Side-chain replacements in a minibinder against a clostridial MarR regulator

The target was a MarR family winged helix-turn-helix transcriptional regulator from Clostridium, and the binder was a helical miniprotein of 79 residues.

Target sequence: MCYSGGCAEKLISLFKSIQGCLKSISQEFELTVPEMMIMLELYENKTMSLNELSEKIEFPKSSVSRIVDGLVNREYVSRKIPAENRRMVNLSISTKCLKCIDVAGINDRFDDVVVGGLEPEKAERMISGLEELSSILNKDRK

Starting binder sequence: SLKERFERIKRMAEERGFPRLAREIQIWYDIIEDNNERELVEVILKRVEKMLRNPKLPERAREVYREVREEARRILREM

Folding the sequences together gives this model.
């Protein structure tokens, strides 16, 4: 219950903490936060179009395109145009990315930060609470 | 086949209570094209060896990672 107030202040404080965490972890892997977010989405989803990626991370398509261009130039992301639909560009994590960057290790760092110091039961409650909060916030945006 | 070998490694990780490792192996397989079998196994081996160098890794988990390492090494010898 937020009748005593403070939900806005708590959410803003959480947002700032999340931003700091994202920045700190991305720097460990020599990535910017947007680069890391894009790479994690492509890692988790095998292949995505630019539109799908833009919608998923909720960044403007032009911004995502620019960041992807940079990742392609570094050979961390591959572009493929399906023969069946030349207007569709499929994006995926490259083999070079897997060899040069420990992408699985990025997820490990987030797990360590969020629950790494917690007993298993408390970690489970923390994750369940995060999922519930996310669901509540996403439901309102619809 | 490579698919069958990686399914075996993935299944072993799942059965021993490490579904996250099994998921990572599936992701790696999905990313690496045919003709890159050696690179996939080398990526798996590199990850496993990193985990085994972690002194805080619990012994139960360490046993599973050793088994994955031995299977990956066996696949490389057969190439």
């Amino acid at each position: 219950m937020c009748y005593s107030g403070g939900c806005a202040e708590k959410l803003i404080s959480l947002f700032k903490s999340i931003q700091g965490c994202l920045k700190s972890i991305s720097q460990e892997f020599e990535l910017t936060v947007p680069e890391m977010m894009i790479m994690l989405e492509l890692y988790e989803n095998k292949t995505m179009s630019l539109n799908e990626l833009s919608e998923k991370i909720e960044f403007p398509k032009s911004s995502v395109s620019r960041i992807v261009d940079g990742l392609v130039n570094r050979e961390y992301v591959s572009r493929k145009i399906p023969a069946e639909n030349r207007r569709m560009v499929n994006l995926s994590i490259s083999t070079k990315c897997l060899k040069c960057i420990d992408v699985a290790g990025i997820n490990d760092r987030f797990d360590d930060v969020v629950v790494g110091g917690l007993e298993p039961e408390k970690a489970e409650r923390m994750i369940s609470g995060l999922e519930e909060l996310s669901s509540i916030l996403n439901k309102d945006r619809k | 086949s490579l698919k069958e070998r990686f399914e075996r490694i993935k299944r072993m990780a799942e059965e021993r209570g490490f579904p996250r490792l099994a998921r990572e192996i599936q992701i790696w397989y999905d990313i690496i094209e045919d003709n890159n079998e050696r690179e996939l196994v080398e990526v798996i081996l590199k990850r496993v060896e990193k985990m085994l160098r972690n002194p805080k890794l619990p012994e139960r988990a360490r046993e599973v990672y050793r088994e994955v390492r031995e299977e990956a090494r066996r696949i490389l010898r057969e190439m």

The site on the target comprised Y43 and E44 in a helix, K46 in a loop, I93 in a strand, and a mostly helical stretch from T95 to D111. The starting binder faced it mainly with its second and third helices. All structures and binding effects described here were computed, not measured in a laboratory. Each design was made from the best sequence so far, called the parent sequence, and compared with it. Replacements always refer to binder residues.

1. The first design combined R23F, D30T and E39A. In the starting binder, R23 formed a salt bridge with target E44, D30 lay against target K46, and E39 touched target T95 while pairing with target K99. The design was a poorer predicted binder. It could not be placed reliably on the target, so its contacts were unknown, but removing charges that complemented the site was a plausible cause.

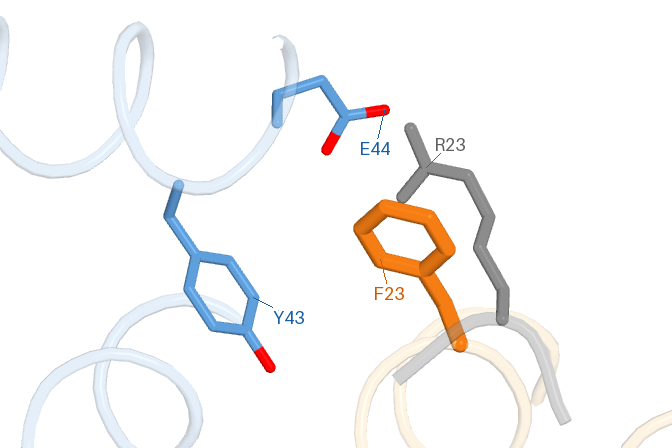
The R23F replacement near target Y43 and E44, with the old side chain in gray, the new one in orange and target residues in blue. In every panel, a dashed line is a polar contact in that particular model; the text counts only contacts that most of the models share.

2. I31E and I32E put carboxylates at the end of helix 2 and in the following loop. Both isoleucines had rested on target L98, and I31 also on target I93. The predicted effect was negative, and the model settled on no dependable arrangement. Burying charges against aliphatic side chains costs hydration energy with little in return, which probably counted against this pair.

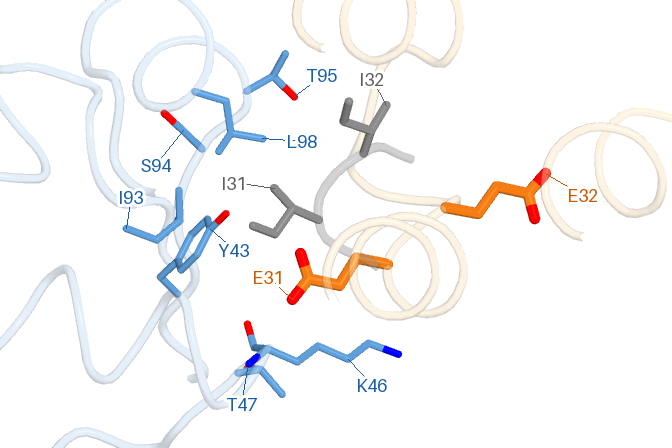
I31E and I32E laid onto the earlier design's pose, with target Y43, K46, T47, I93, S94, T95 and L98.

3. R47Y and K50H altered two basic residues of helix 3. R47 had formed salt bridges with target D102 and D108 and touched target A104, while K50 also paired with D102. This design ranked lower, and its position on the target was uncertain. Tyrosine is neutral and histidine mostly so, which presumably left these aspartates without a good countercharge.

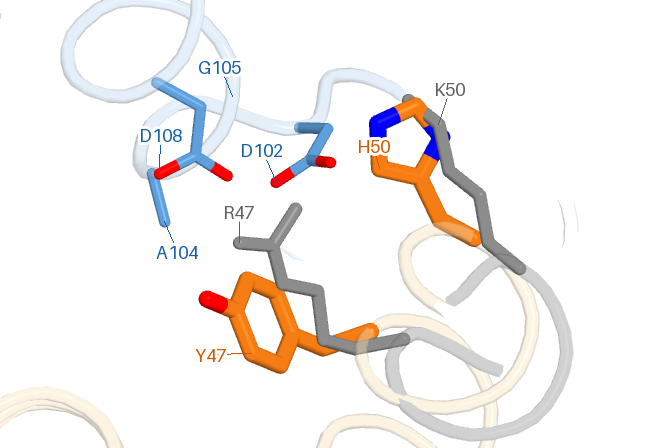
R47Y and K50H beside target D102, A104, G105 and D108.

4. I31K, R47Q and K50E changed both the isoleucine on target I93 and L98 and the basic pair facing target D102 and D108. The combination was computed to be unfavorable, again without a trustworthy complex. A lysine at a nonpolar patch, the loss of the arginine and a glutamate near an aspartate could each have contributed. The starting binder remained the parent sequence.

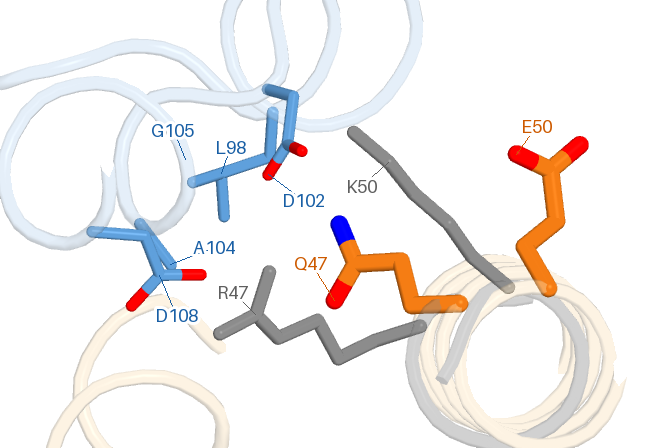
R47Q and K50E laid onto the earlier design's pose, with target L98, D102, A104, G105 and D108.

5. W28Y and E39D each shortened a side chain while keeping its character. W28 had lain against target Y43 and L98 and hydrogen-bonded to Y43, and E39 had contacted target T95 and K99. The design was a better predicted binder, and both replacements entered the parent sequence. Y28 kept the nonpolar contacts without the hydrogen bond. D39 kept the T95 contact and the salt bridge, and now also nestled against K99, while binder E24 lost touch with target A104. The closer fit of the aspartate may have helped, although the tyrosine's share could not be separated.

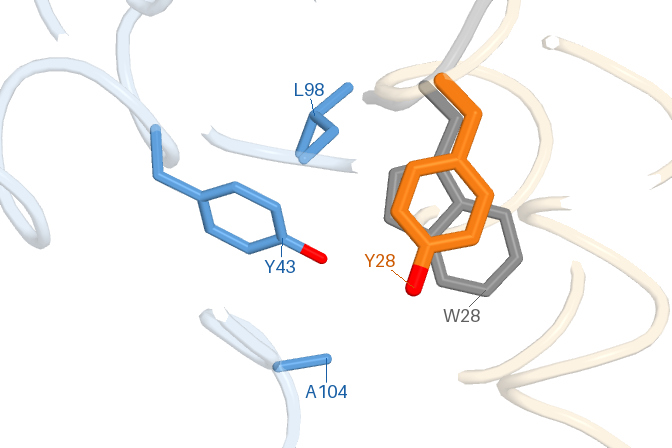
W28Y with target Y43, L98 and A104.

6. D30W and D39Q replaced the aspartate beside target K46 and the one engaging target T95 and K99. The design ranked far lower, and no reliable binding mode emerged. Glutamine could not preserve the salt bridge to K99, and tryptophan brought a bulky neutral ring to a lysine that had faced an acid. Either change might have been responsible.

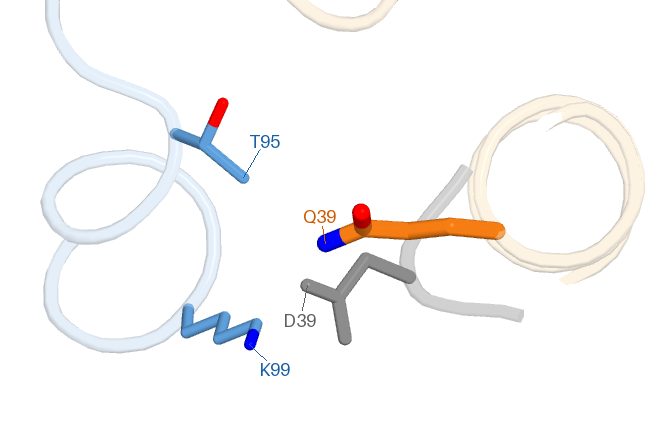
D39Q near target T95 and K99.

7. The next design carried I27Q, I31M and N35Q. I27 had leaned on target Y43 and I31 on target I93 and L98, whereas N35, in a loop, had no persistent partner. Together the replacements were predicted to impair binding. Q27 stayed against Y43 and hydrogen-bonded to its side chain and backbone, M31 touched Y43 and L98 but left I93, and Q35 remained free. Elsewhere, binder D30 and E42 gained salt bridges to target K46 and K99 respectively, and binder E33 gained a backbone hydrogen bond to target T95. These polar additions apparently did not make up for the snug, branched isoleucines.

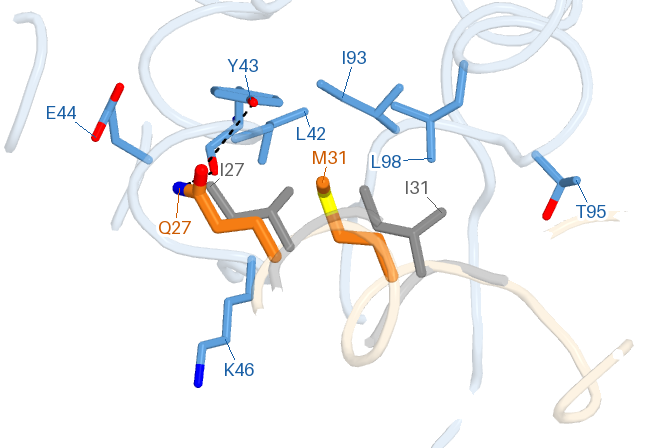
I31M and I27Q among target L42, Y43, E44, K46, I93, T95 and L98.

8. R20Y, D30Y and K46D came together. Binder R20 had paired with target D108 and D111, binder D30 had touched target K46, and binder K46 had hydrogen-bonded to the backbone of target K99. The predicted effect was strongly negative, and the binder's placement was unresolved. Likely liabilities included the lost arginine salt bridges and a new carboxylate that could not donate the lysine's hydrogen bond. Every design that altered D30 had fared badly, but always with other replacements present.

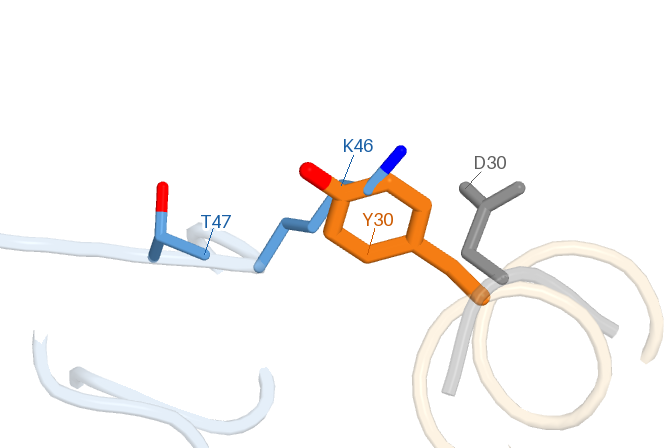
D30Y laid onto the earlier design's pose, next to target K46 and T47.

9. Y29E changed a residue with no lasting target contact, and K50N changed the lysine that lay against target D102 and formed a salt bridge with it. This pair ranked higher and was carried forward. N50 hydrogen-bonded to D102, E29 stayed clear of the target, and binder E24 regained target A104. The contacts did not readily explain the gain. They did suggest that position 50 needed no positive charge, at least while binder R47 was present to pair with D102.

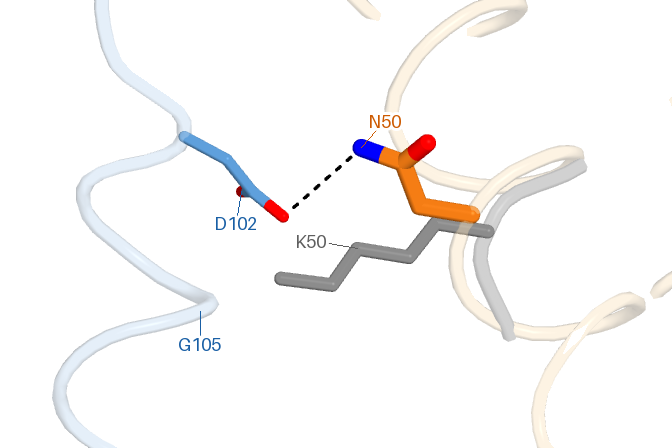
K50N with target D102 and G105.

10. E24D, D39E and N50S adjusted the length of three polar side chains. E24 had touched target A104 while sitting near the like charge of target D108, D39 had fitted against target T95 and K99, and N50 had hydrogen-bonded to target D102. Predicted binding was essentially unchanged, so the parent sequence was kept. D24 hydrogen-bonded to target Y43, E39 retained only the K99 salt bridge, and S50 scarcely reached D102. Binder R20, M51 and N54 picked up contacts with target N107, D108 and D112 respectively, while binder K56 lost its salt bridge to D112. Gains and losses may have cancelled.

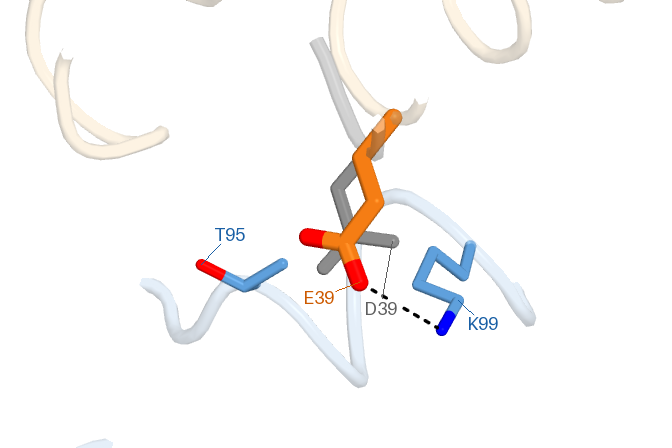
D39E beside target T95 and K99.

11. I32V trimmed the loop residue resting on target T95 and L98, and R47Y replaced the arginine that bridged target D102 and D108 and touched target A104. The result was a poorer predicted binder. V32 reached only T95, and Y47 kept only A104. Binder R20 also lost its salt bridge to target D111, although binder E24 and Y28 gained hydrogen bonds to target Y43 and binder E42 paired with target K99. As in design 3, tyrosine seemed a poor substitute for a cation at this acidic patch, though the reduced cover of L98 could also have mattered.

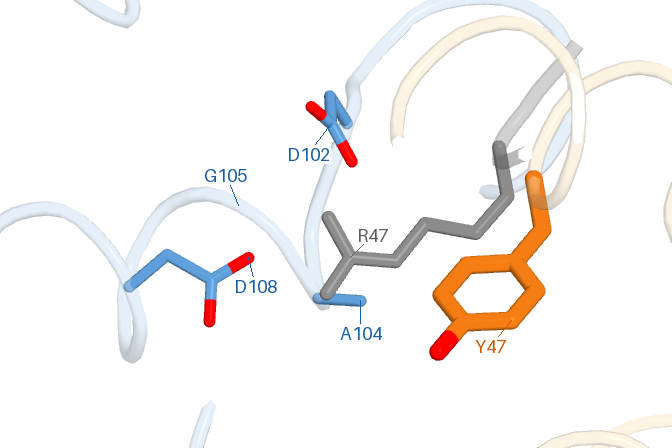
R47Y facing target D102, A104, G105 and D108.

12. E24T, V43Y and R47G were made next. Binder E24 had sat by target A104 and D108, binder V43 against target L98 and K99, and binder R47 across target D102, A104 and D108. The set was computed to be highly unfavorable, and it yielded no credible complex. Glycine removed the arginine's ion pairs and tends to destabilize helices, while tyrosine may have been too large for the space that valine filled.

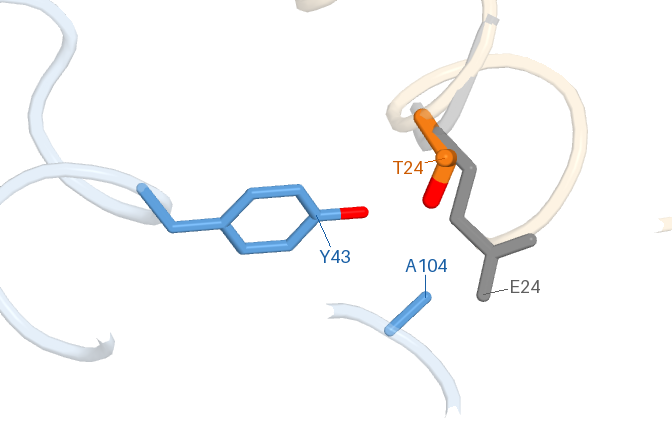
E24T laid onto the earlier design's pose, with target Y43 and A104.

13. This design contained R23H, I31M and K46W. R23 had held target E44 through a salt bridge and a backbone hydrogen bond, I31 had covered target I93, S94 and L98, and binder K46 had hydrogen-bonded to the backbone of target K99. It ranked below the parent sequence. W46 spread along the target from L98 to D102 and retained a hydrogen bond to the K99 backbone. However, H23 made only a hydrogen bond to E44, M31 touched only L98, and binder Y28, D30 and I32 lost contacts with target L98, K46 and T95 respectively. Losses around helix 2 may have outweighed anything the tryptophan offered. As in design 7, methionine missed I93.

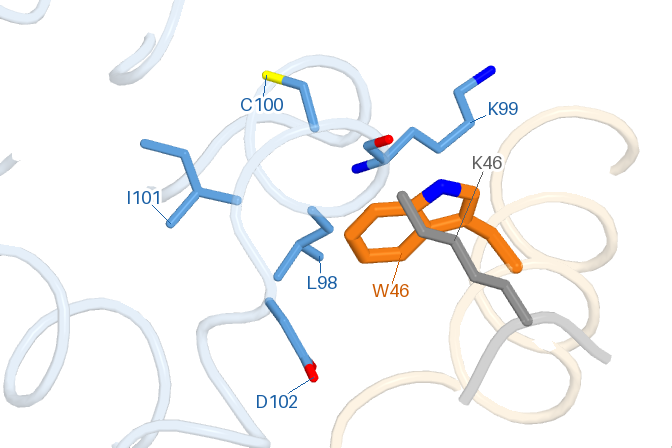
K46W alongside target L98, K99, C100, I101 and D102.

14. S1G altered the binder's N terminus, which had no regular contact with the target, and D39E lengthened the acid lying against target T95 and K99. The predicted effect was negative. G1 made no steady contact either, and E39 kept the K99 salt bridge but lost the close fit to both residues. This was the nearest thing to a test of position 39 alone, and it pointed to a preference for aspartate. The same replacement in design 10 may have been offset by its companions.

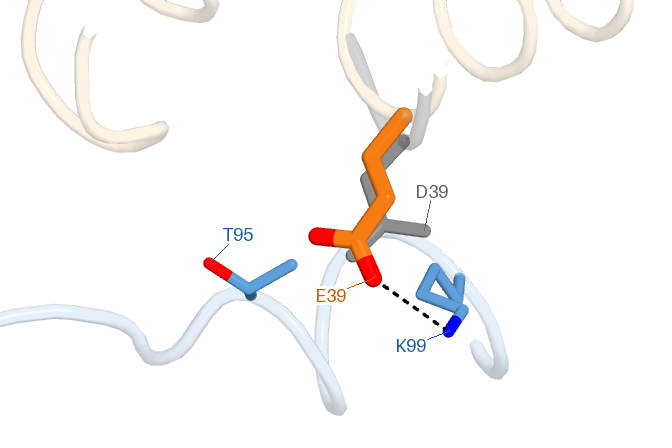
D39E with target T95 and K99.

15. E24Q and K46Q put neutral amides in place of the glutamate near target A104 and D108 and the lysine bonded to the backbone of target K99. The design ranked about level with the parent sequence and was not adopted. Q24 kept the A104 contact without the like-charge proximity, and Q46 only grazed target L98 and K99. Either neither the repulsion nor the hydrogen bond mattered much, or their removal balanced out.

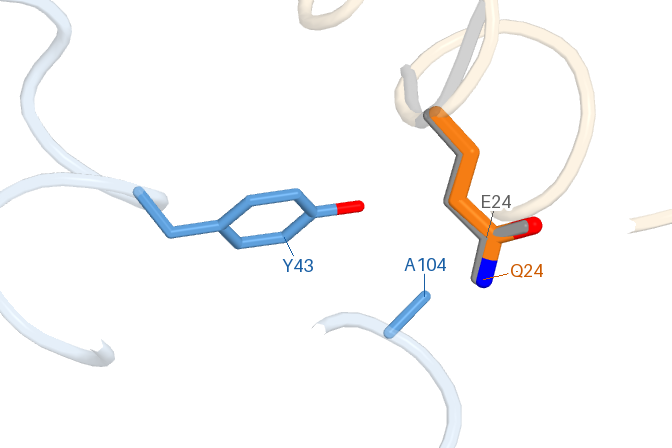
E24Q near target Y43 and A104.

16. K46F, M51L and R74E were combined. Binder K46 had made its hydrogen bond to the target K99 backbone, M51 had only brushed target D108, and R74, in helix 4, had no stable partner on the target. These replacements were predicted to improve binding, and all three joined the parent sequence. F46 lay across target K99, C100, I101 and D102, while L51 and E74 remained as peripheral as their predecessors. Binder E42 now lay against K99 and paired with it, and binder N50 rested on D102. Hydrogen bonds from binder R23 and N50 were lost, as was the salt bridge from binder K56 to target D112. The broad contact of the phenyl ring was the likeliest benefit, though it was not isolated.

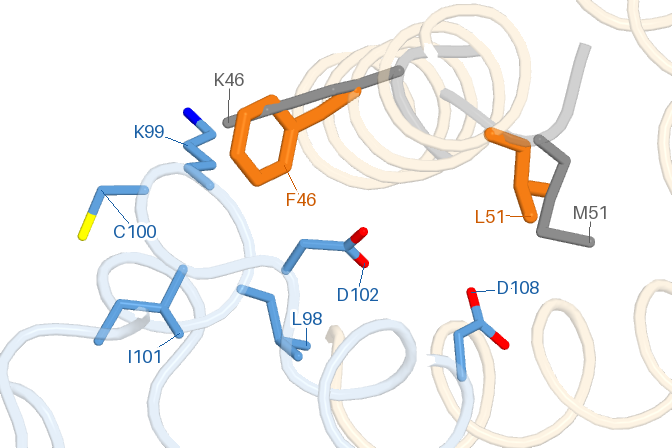
K46F and M51L with target L98, K99, C100, I101, D102 and D108.

17. I31F enlarged the residue on target I93 and L98, and F46V shrank the one spanning target K99 to D102. This was a much poorer predicted binder. V46 reached only K99. F31 kept I93 and L98 and added target K46, but binder Y28 and I32 both lost L98, and I32 also lost target T95. The ring at 31 may have crowded its neighbors off the patch, while valine seemed too short to cover the surface that phenylalanine had occupied.

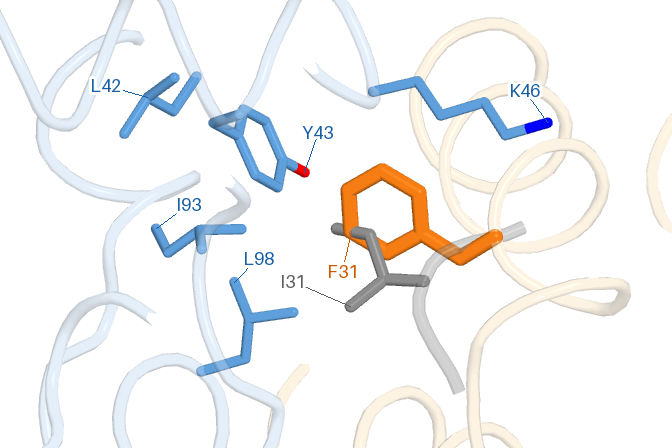
I31F among target L42, Y43, K46, I93 and L98.

18. E42M replaced the glutamate that lay against target K99 and paired with it, and L51E replaced the leucine just within reach of target D108. The pair was computed to be unfavorable. M42 made no sustained contact, and E51 brought a negative charge close to D108. Binder N50 recovered its hydrogen bond to target D102 and binder K56 its salt bridge to target D112, but the lost attraction and added repulsion probably weighed more.

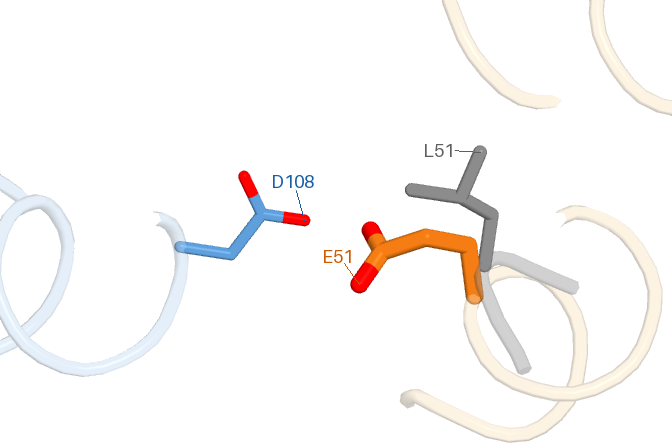
L51E next to target D108.

The best sequence overall was design 16, which carried W28Y, Y29E, E39D, K46F, K50N, M51L and R74E. It was a far better predicted binder than the starting sequence, and its interface was modelled with confidence.

Final binder sequence: SLKERFERIKRMAEERGFPRLAREIQIYEDIIEDNNERDLVEVILFRVENLLRNPKLPERAREVYREVREEAREILREM

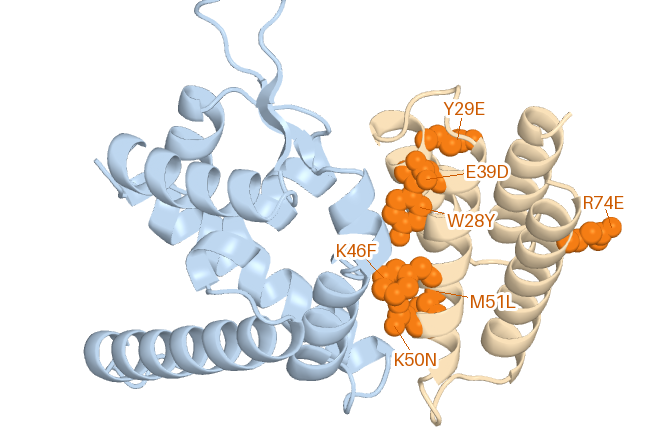
The whole final complex, with the target in pale blue, the binder in pale orange and the side chains that differ from the start as orange spheres.

Because replacements always came in groups, the preferences at single positions remained inferences. The predictions favored a closely fitted nonpolar center on target Y43, I93 and L98, supplied by isoleucines at binder positions 27, 31 and 32, tyrosine at 28 and valine at 43. Designs with charged, longer or aromatic residues at 31 all ranked lower. Binder position 46 did best with a phenylalanine broad enough to cover target K99 to D102.

Around that center, the predictions favored complementary charges: binder R47 against target D102 and D108, R20 against target D111 and R23 against target E44. Target K99 was best served by binder D39 and E42, and target K46 by binder D30. A neutral asparagine sufficed at binder position 50, and position 24 tolerated aspartate or glutamine. The changes to avoid, on these predictions, were removing R47, neutralizing the acids facing the target's lysines, putting an acid at 51 beside target D108, and gaining polar contacts at the expense of the fit around target I93 and L98.